# Design review: a minibinder for an IS21 family transposase

The target was an IS21 family transposase from Erysipelotrichales, possibly a single domain of it.

Target sequence: MQKSTTIIGVLEMLEDGFSYNDIRTRYSIGNSTITDIKKKFKTMDVTLKQLHSMTPKMVEQMFYPNAHPRKEAPLPDFEKVYKKLTDKNSRANLYFIWIDYKKLYPDGYQYTQFKHYFKQWLDENHLGSDLRMAINRVPGEIMYIDWVGDTLDLVYTDVPGELQTAHFFTTTLGVSSYCFVMAFPNEQTPNFLQGTIEALNFYGGVPKILKPDNTKAASIKNTKDVLILNKVYEDLQDYYNTVIVPTPPLKPRAKSSVENNVKWIETHLLEKLKGRRFSSFSELNTEIFIIADELNNREFSKEKGNRKELFDKYDKPALKPLPHESLKPYTYVIKTVPNNYHVEYDNHYYSVPHTYYK

Starting binder sequence: GPPDRVELIIKYYDLGEVQSYIKYTLRRRGDRYAIIEEVFDGRDRRLSRRTLTAEIEEEIARDPQLLSKLLKRLFREQ

Here is the predicted structure of the unmutated complex.
């Protein structure tokens, strides 16, 4: 159901020749809503000028004749909400505050409308760009993917006294901050792919969006390397029915509670691993899983609960199901070789399809 | 002209180590290519070798995006 100002504004933009993309951006509505408004208006015997002369209630009743009147419900003290969201030691996000609001007011606004009023309050008070991450998080929507900046030399090689550097792959979910960590010998594409697959298996489901840091992808210049990365992204999206939306390159990092929570786990995990040695990455990862499980189950210092509890309650039910089998981590190499003759063991010959040959 | 030999290698990994790989070799025989599939373990030991038949051409057609794209690039850009 839409407000009269939105109905009229959408119709004005349509008359002025704006695209659906422009209208969606202006009013934060979907294509189906725009089409519905357009269709209803076409069947009405009124002009846009006449709609402007009507009361908001009359316009809304014309477009939604069977809808209930617009609900008027209590709102919380948005200054207290703002203070909770800006507290550096708080894990609050707007969704959890809304859950508490609904406990007090079971017939209160739904989350979308609650968020709208809070954003309106922020705008009226000239606040809010710093809170974008905290107010936009939805359960099961985004898995953030990153490599820890610090590395540790933890794994023996075959050369006595030599240690191999461990690079730490991390993921987290935006509402629970439930964290996955896995170590690899480098940050190359097959390890990114494996880390992503293993994180999805760890969560037991698939978010709507995978959000990796795009810094390395933006620096790739080799055509073959670009093809490999694009295929990995395409395979992940297709196989898991998800969308990859990388963090834009060269943007200043926005401070967020998600980043602070990930950094906390990274710091404590790396401290527990310092000075230790492992015979393999498999052994290292077994220990990482144990440490990360302990940290995910540790109670928050200033709030009720832990990351695991929040995940089980909110993120886990919102994730899409995994496929029956996991995708196997891979890469590929293409070589064109001059004709250095080799003996052929099998005399069967087949045509390459003409679209590939020509 | 088209190359006399093309190799496509698909490597499968675990924890940064190659566990197995598949090598497709396209060898020119006049105006056609022989397509040879070889499977190797992580120690470069060959587990199987076969020349692709009509049935295997159907398997390639079922997943034409990767192989098709790679072959197009090989013949147009190289």
């Amino acid at each position: 159901m839409q407000k009269s100002t939105t109905i009229i504004g959408v119709l004005e933009m349509l008359e002025d020749g704006f695209s659906y993309n422009d209208i969606r951006t202006r009013y934060s509505i979907g294509n189906s809503t725009i089409t519905d408004i357009k269709k209803k208006f076409k069947t009405m015997d009124v002009t846009l000028k006449q709609l402007h002369s009507m009361t908001p209630k009359m316009v809304e009743q014309m477009f939604y004749p069977n809808a209930h009147p617009r609900k008027e419900a209590p709102l919380p003290d948005f200054e207290k909400v703002y203070k909770k969201l800006t507290d550096k030691n708080s894990r609050a996000n707007l969704y959890f505050i809304w859950i508490d609001y609904k406990k007090l007011y079971p017939d209160g606004y739904q989350y979308t409308q609650f968020k709208h009023y809070f954003k309106q309050w922020l705008d009226e008070n000239h606040l809010g760009s710093d809170l974008r991450m905290a107010i936009n998080r939805v359960p099961g929507e985004i898995m953030y993917i990153d490599w820890v900046g610090d590395t540790l030399d933890l794994v023996y090689t075959d050369v006595p006294g030599e240690l191999q550097t461990a690079h730490f792959f991390t993921t987290t979910l935006g509402v629970s901050s439930y964290c996955f960590v896995m170590a690899f010998p480098n940050e190359q594409t097959p390890n990114f792919l494996q880390g992503t697959i293993e994180a999805l298996n760890f969560y037991g489901g698939v978010p709507k969006i995978l959000k990796p840091d795009n810094t390395k992808a933006a620096s790739i210049k080799n055509t073959k390397d670009v093809l490999i990365l694009n295929k990995v992204y395409e395979d992940l999206q297709d196989y898991y029915n998800t969308v990859i939306v990388p963090t834009p390159p060269l943007k200043p990092r926005a401070k967020s509670s998600v980043e602070n929570n990930v950094k906390w786990i990274e710091t404590h995990l790396l401290e527990k691993l310092k000075g230790r040695r492992f015979s393999s990455f498999s052994e290292l990862n077994t220990e990482i899983f144990i440490i990360a499980d302990e940290l995910n189950n540790r109670e928050f210092s200033k709030e009720k609960g832990n990351r695991k509890e929040l995940f089980d309650k909110y993120d886990k039910p919102a994730l899409k199901p995994l496929p029956h089998e996991s995708l196997k981590p891979y890469t590929y190499v293409i070589k064109t070789v001059p004709n250095n003759y080799h003996v052929e063991y099998d005399n069967h010959y087949y045509s390459v399809p003409h679209t590939y040959y020509k | 002209g088209p190359p006399d030999r093309v190799e496509l290698i698909i490597k499968y990994y675990d924890l940064g180590e190659v566990q197995s790989y598949i090598k497709y070799t396209l060898r020119r025989r006049g105006d056609r290519y022989a397509i040879i599939e070889e499977v190797f373990d992580g120690r470069d030991r060959r587990l199987s070798r076969r020349t692709l038949t009509a049935e295997i051409e159907e398997e390639i057609a079922r997943d034409p995006q990767l192989l098709s794209k790679l072959l197009k690039r090989l013949f147009r850009e190289q």

All structures and binding outcomes here were predicted, with no experimental measurements behind them.

## 1. R49H

When introduced into the starting binder, R49H had essentially no effect on predicted binding. R49, on the binder's fourth strand, had only grazed target D346. Histidine made no lasting contact, and the binder shifted on the target. The arginine's charge apparently contributed little, and the starting sequence remained the working design.

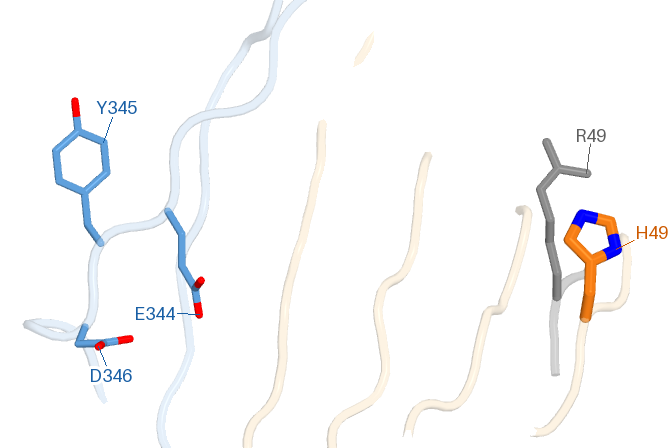
R49H near target E344, Y345 and D346, with the old side chain gray, the new one orange and target residues blue. Each close-up shows one of several predicted models, with close polar atoms joined by dashes; the description keeps to bonds found in a majority of the models.

## 2. Y13F/L71Q

The predicted effect of Y13F/L71Q was weaker binding. Y13, on the binder's first strand, had rested against target P190, Y330 and T331 and formed a backbone hydrogen bond with P329. L71, on the binder's second helix, had touched target Y356.

The mutant could not be placed reliably and was dropped. Either removing the tyrosine hydroxyl or replacing a hydrophobic leucine with a polar amide could have been responsible.

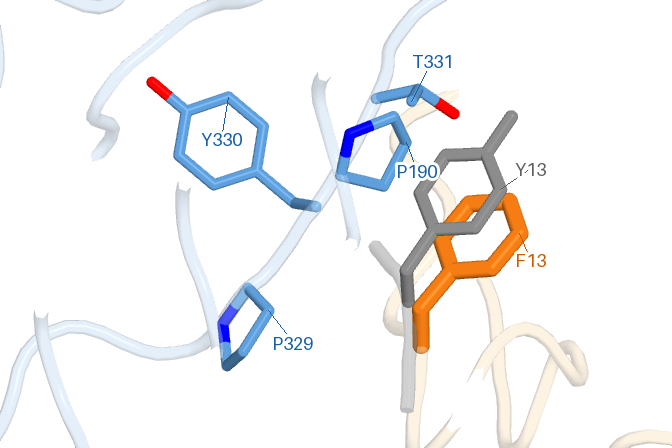
Y13F beside target P190, P329, Y330 and T331.

## 3. R5V/Y13D/A34E

Once R5V/Y13D/A34E was made, the modelled interaction was severely undermined. On the binder's first strand, R5 had met target V337 through both backbone bonding and packing, and had hydrogen-bonded to H342. Binder A34, on the third strand, had lain against target Y349.

No dependable binding arrangement emerged, and the mutant was discarded. Putting carboxylates in place of the binder's Y13 ring and A34 methyl group plausibly spoiled nonpolar contacts, while valine lacked arginine's reach and polar groups. These costs could not be separated.

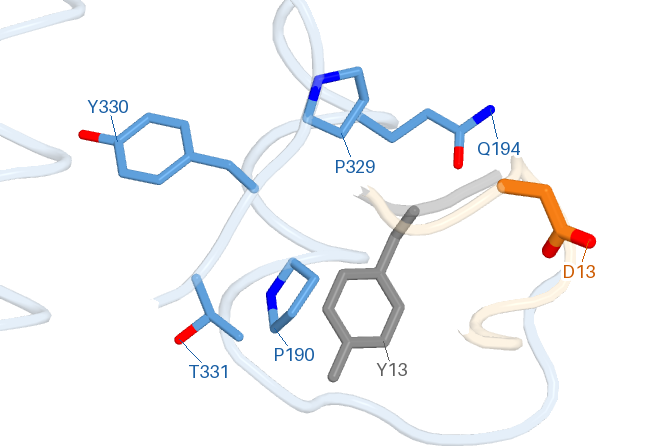
Y13D laid onto the earlier design's pose, near target P190, Q194, Y330 and T331.

## 4. P2T/R62Y

Versus the working design, P2T/R62Y was predicted to bind better. Neither original residue had held a steady contact. Y62, on the binder's first helix, now lay against target T336 and Y356, while T2, in the binder's N-terminal loop, brushed target N339.

The binder also repositioned: its V6 met target I334, its P64 met target Y332, and its Y13 gained a hydrogen bond to target T331. The new aromatic packing seemed the likelier cause, although neither substitution was tested alone. Both entered the working design.

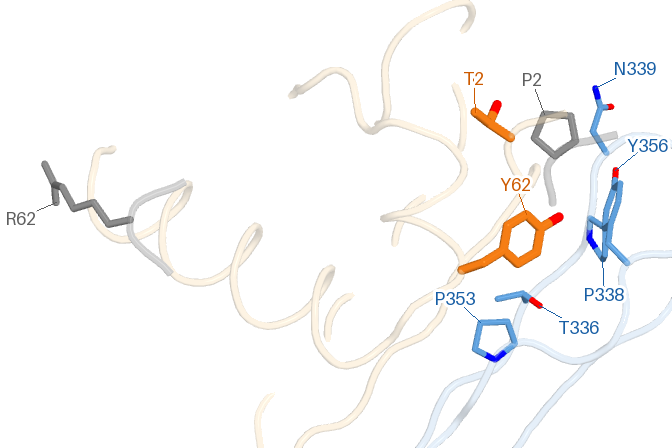
R62Y and P2T near target T336, N339 and Y356, with the old binder laid onto the new pose.

## 5. Q65L/L67E

In the Q65L/L67E mutant, computed binding was weaker than in the working design. On the binder's second helix, Q65 had hydrogen-bonded to target D235, and L67 had lightly touched target I334. Neither replacement held a contact.

The binder moved, losing the V6 contact with target I334, the Y62 contact with target T336 and the Y13 hydrogen bond to target T331, although its D4 reached target N339. Leucine's inability to bond with the aspartate may have mattered, as may the new charge near a hydrophobic residue. The pair was not kept.

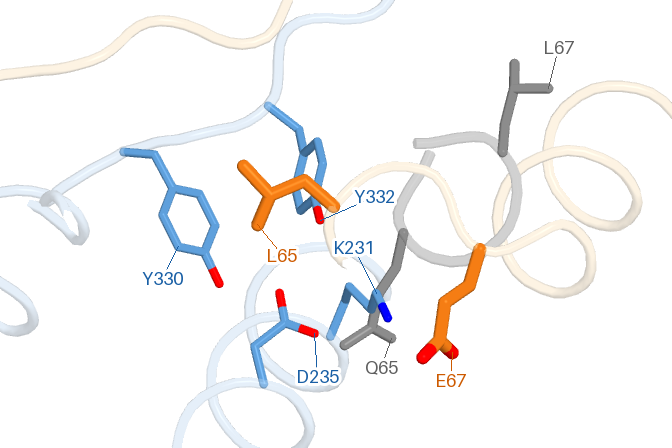
Q65L and L67E near target K231, D235 and Y332, with the old binder laid onto the new pose.

## 6. Q65F

Q65F lowered the binder's predicted affinity and was set aside. Phenylalanine leaned against target K231, Y332 and Y349 but gave up the hydrogen bond to D235. This lone substitution suggested that a polar partner for the target's aspartate was worth more than added nonpolar surface.

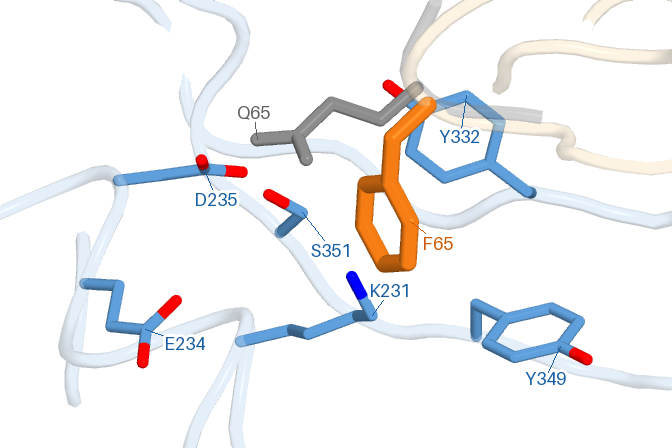
Q65F among target K231, E234, D235, Y332 and Y349.

## 7. L8W/Y13V

When introduced into the working design, L8W/Y13V impaired predicted binding. On the binder's first strand, W8 touched target Y332 and I334 just as leucine had, so its bulk found no new partner. Binder V13 kept the backbone bond to target P329 and lay against P329 and Y330, but no longer reached P190 or T331.

Elsewhere, binder K11 gained packing against target T331, and binder V6 lost target T336. The shorter side chain at position 13 offered a plausible explanation, though tryptophan could also have contributed. Neither was retained.

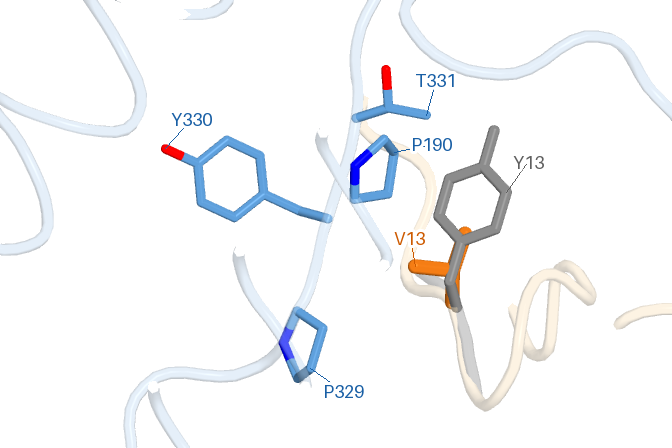
Y13V beside target P190, P329, Y330 and T331.

## 8. I9P

The expected effect of I9P was weaker binding. Binder I9 sat midway along the first strand, paired through its backbone with target V333. Proline kept a backbone hydrogen bond and added packing against V333, so the contacts did not explain the decline. Because proline lacks an amide hydrogen and restricts the backbone, it may have strained the strand pairing. Isoleucine stayed.

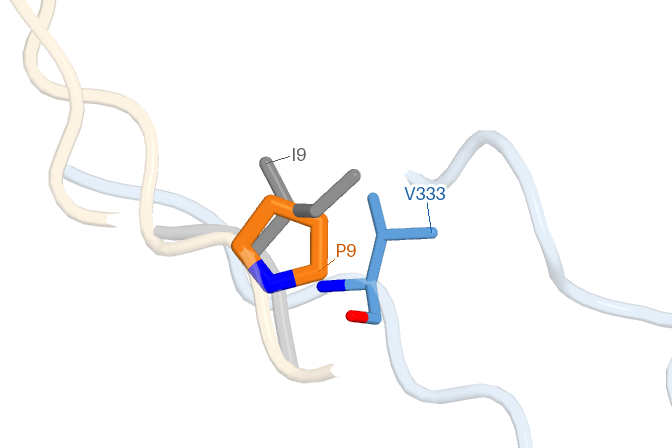
I9P beside target V333.

## 9. T2P/I60V/Q65R

Once T2P/I60V/Q65R was made, the modelled interaction was greatly strengthened. Where binder Q65 had hydrogen-bonded to target D235, R65 formed salt bridges with target E234, D235 and D238 and also lay against K231 and Y332. Restoring binder P2 removed a glancing contact with target N339, and position 60, on the binder's first helix, had no steady contact before or after. Binder Y13 lost its hydrogen bond to target T331.

A long, positively charged side chain suited this acidic stretch of target helix and probably drove the gain, though it was not isolated. All three substitutions were carried forward.

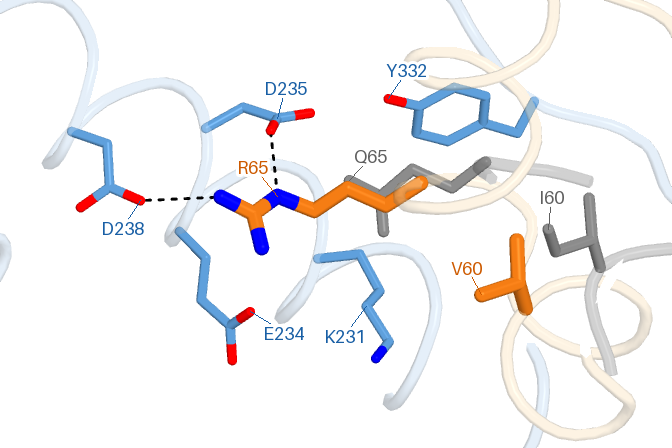
Q65R and I60V, with target K231, E234, D235, D238 and Y332.

## 10. E17I

Compared with the working design, E17I was predicted to bind better, and it was adopted. Neither side chain at this position on the binder's second strand engaged the target steadily, so the contacts gave no explanation. Isoleucine's preference for strands may have steadied the fold, or removing a negative charge may have helped.

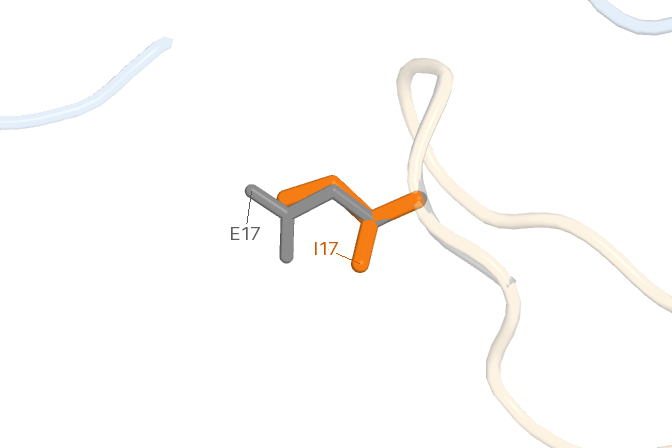
E17I, with no target residue close enough to be drawn.

## 11. V6L/I10R/R65Q

In the V6L/I10R/R65Q mutant, computed binding was far weaker than in the working design. Binder Q65 hydrogen-bonded to target D235 and touched Y350, but the salt bridges were gone. On the binder's first strand, V6 had fitted against target I334 and T336, whereas leucine only skimmed K335. Binder R10 kept isoleucine's contacts with target Y330 and Y332 while bringing a charge to that aromatic surface.

Binder Y62 also lost target T336, although binder Y13 regained its hydrogen bond to target T331. The result fitted an important role for the salt bridges, but the strand substitutions may have shared the cost. The mutant was rejected.

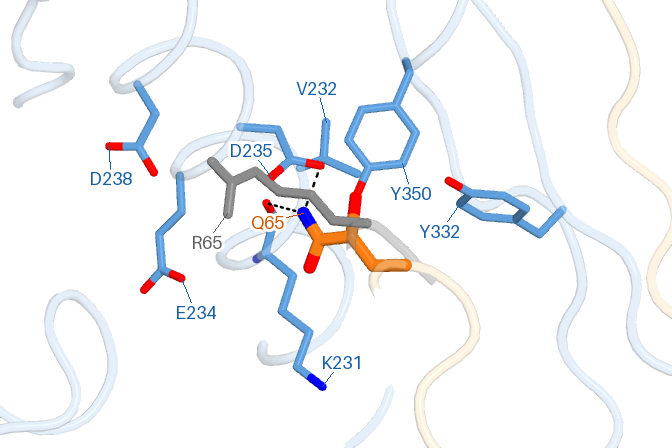
R65Q near target E234, D235, D238, Y332 and Y350.

## 12. Y13D/L15G/R28K

Y13D/L15G/R28K sharply reduced predicted affinity. L15, in the loop after the binder's first strand, had nestled against target F184, F281 and S282, with its backbone bonded to Q194. R28, on the binder's second strand, had only brushed target N339.

As with the earlier mutant containing Y13D, no trustworthy placement was found. Stripping both the aromatic ring and the leucine side chain probably mattered more than the conservative change to lysine. The working design stood.

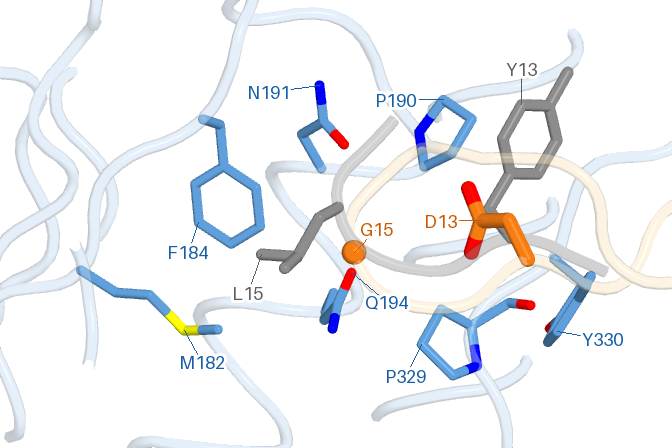
L15G and Y13D laid onto the earlier design's pose, near target F184, P190, Q194 and Y330.

## 13. Y13F/L15Y/R28Y

Introducing Y13F/L15Y/R28Y impaired predicted binding. Binder F13 preserved the tyrosine's contacts. Binder Y15 kept those of leucine, added target M182 and P185, and hydrogen-bonded to N285. Binder Y28 made no lasting contact.

Farther away, binder D4 lost its packing against target N339, as did binder R65 against target Y332. The larger loop residue may have disturbed the overall fit, but a cost from Y13F, present in another weaker mutant, could not be excluded. None of the substitutions was kept.

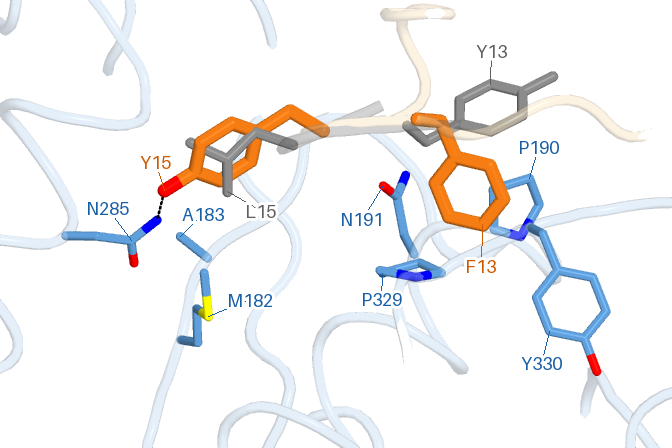
L15Y and Y13F near target M182, P190, N285 and Y330.

## 14. R5K/L8E/R28I

The predicted effect of R5K/L8E/R28I was much weaker binding. Binder K5 retained arginine's backbone bond and packing with target V337, while binder I28 lost a marginal contact with target N339. Binder L8 had sat against target I334, but glutamate only grazed Y332, V333 and I334.

The binder shifted, separating its D4 from target V337 and N339 and its V6 from target I334. A charge on the strand's hydrophobic face was the most plausible cause, although it was not tested alone. The mutant was dropped.

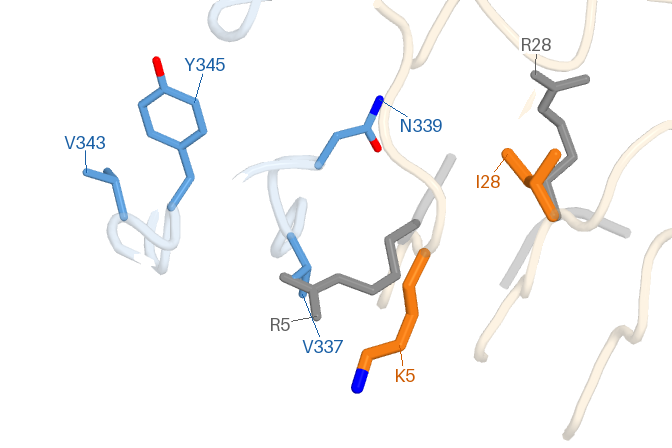
R5K and R28I near target V337, N339, V343 and Y345.

## The resulting design and what the target favored

The best design was mutant 10, which carried E17I/I60V/R62Y/Q65R relative to the start, P2T having been reversed. It was predicted to bind far better than the starting binder, with a confidently modelled interface.

Final binder sequence: GPPDRVELIIKYYDLGIVQSYIKYTLRRRGDRYAIIEEVFDGRDRRLSRRTLTAEIEEEVAYDPRLLSKLLKRLFREQ

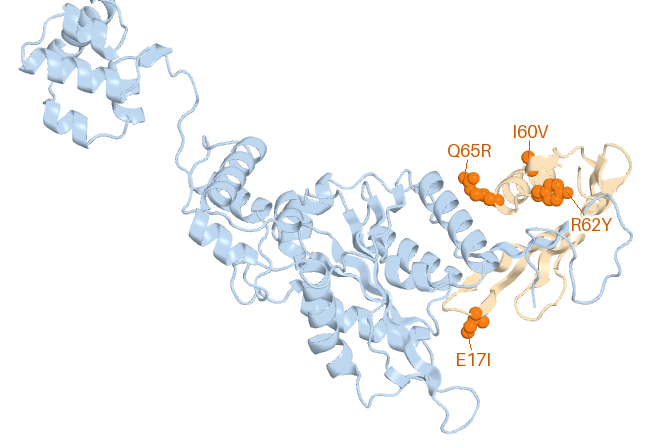
The whole final complex, with the target pale blue, the binder pale orange and side chains that differ from the start as orange spheres.

The predictions favored a binder strand, residues 4 to 13, paired through its backbone with target P329 to V337. Hydrophobic side chains at binder V6, L8 and I10 covered target Y330, Y332, I334 and T336. Nearby, the preferred binder residues were tyrosine at 13, against target P190 and Y330, and leucine at 15, against target F184 and F281.

On the binder's helices, the predictions favored an aromatic residue at 62, against target T336, and arginine at 65, facing target E234, D235 and D238. Isoleucine at binder position 17 helped without a steady contact.

Single substitutions argued against proline at binder position 9 and phenylalanine at 65. Less directly, combined mutants argued against charges on the strand's hydrophobic face, replacing binder Y13 or L15, and removing the positive charge at 65. Touching more of the target did not by itself improve predicted binding.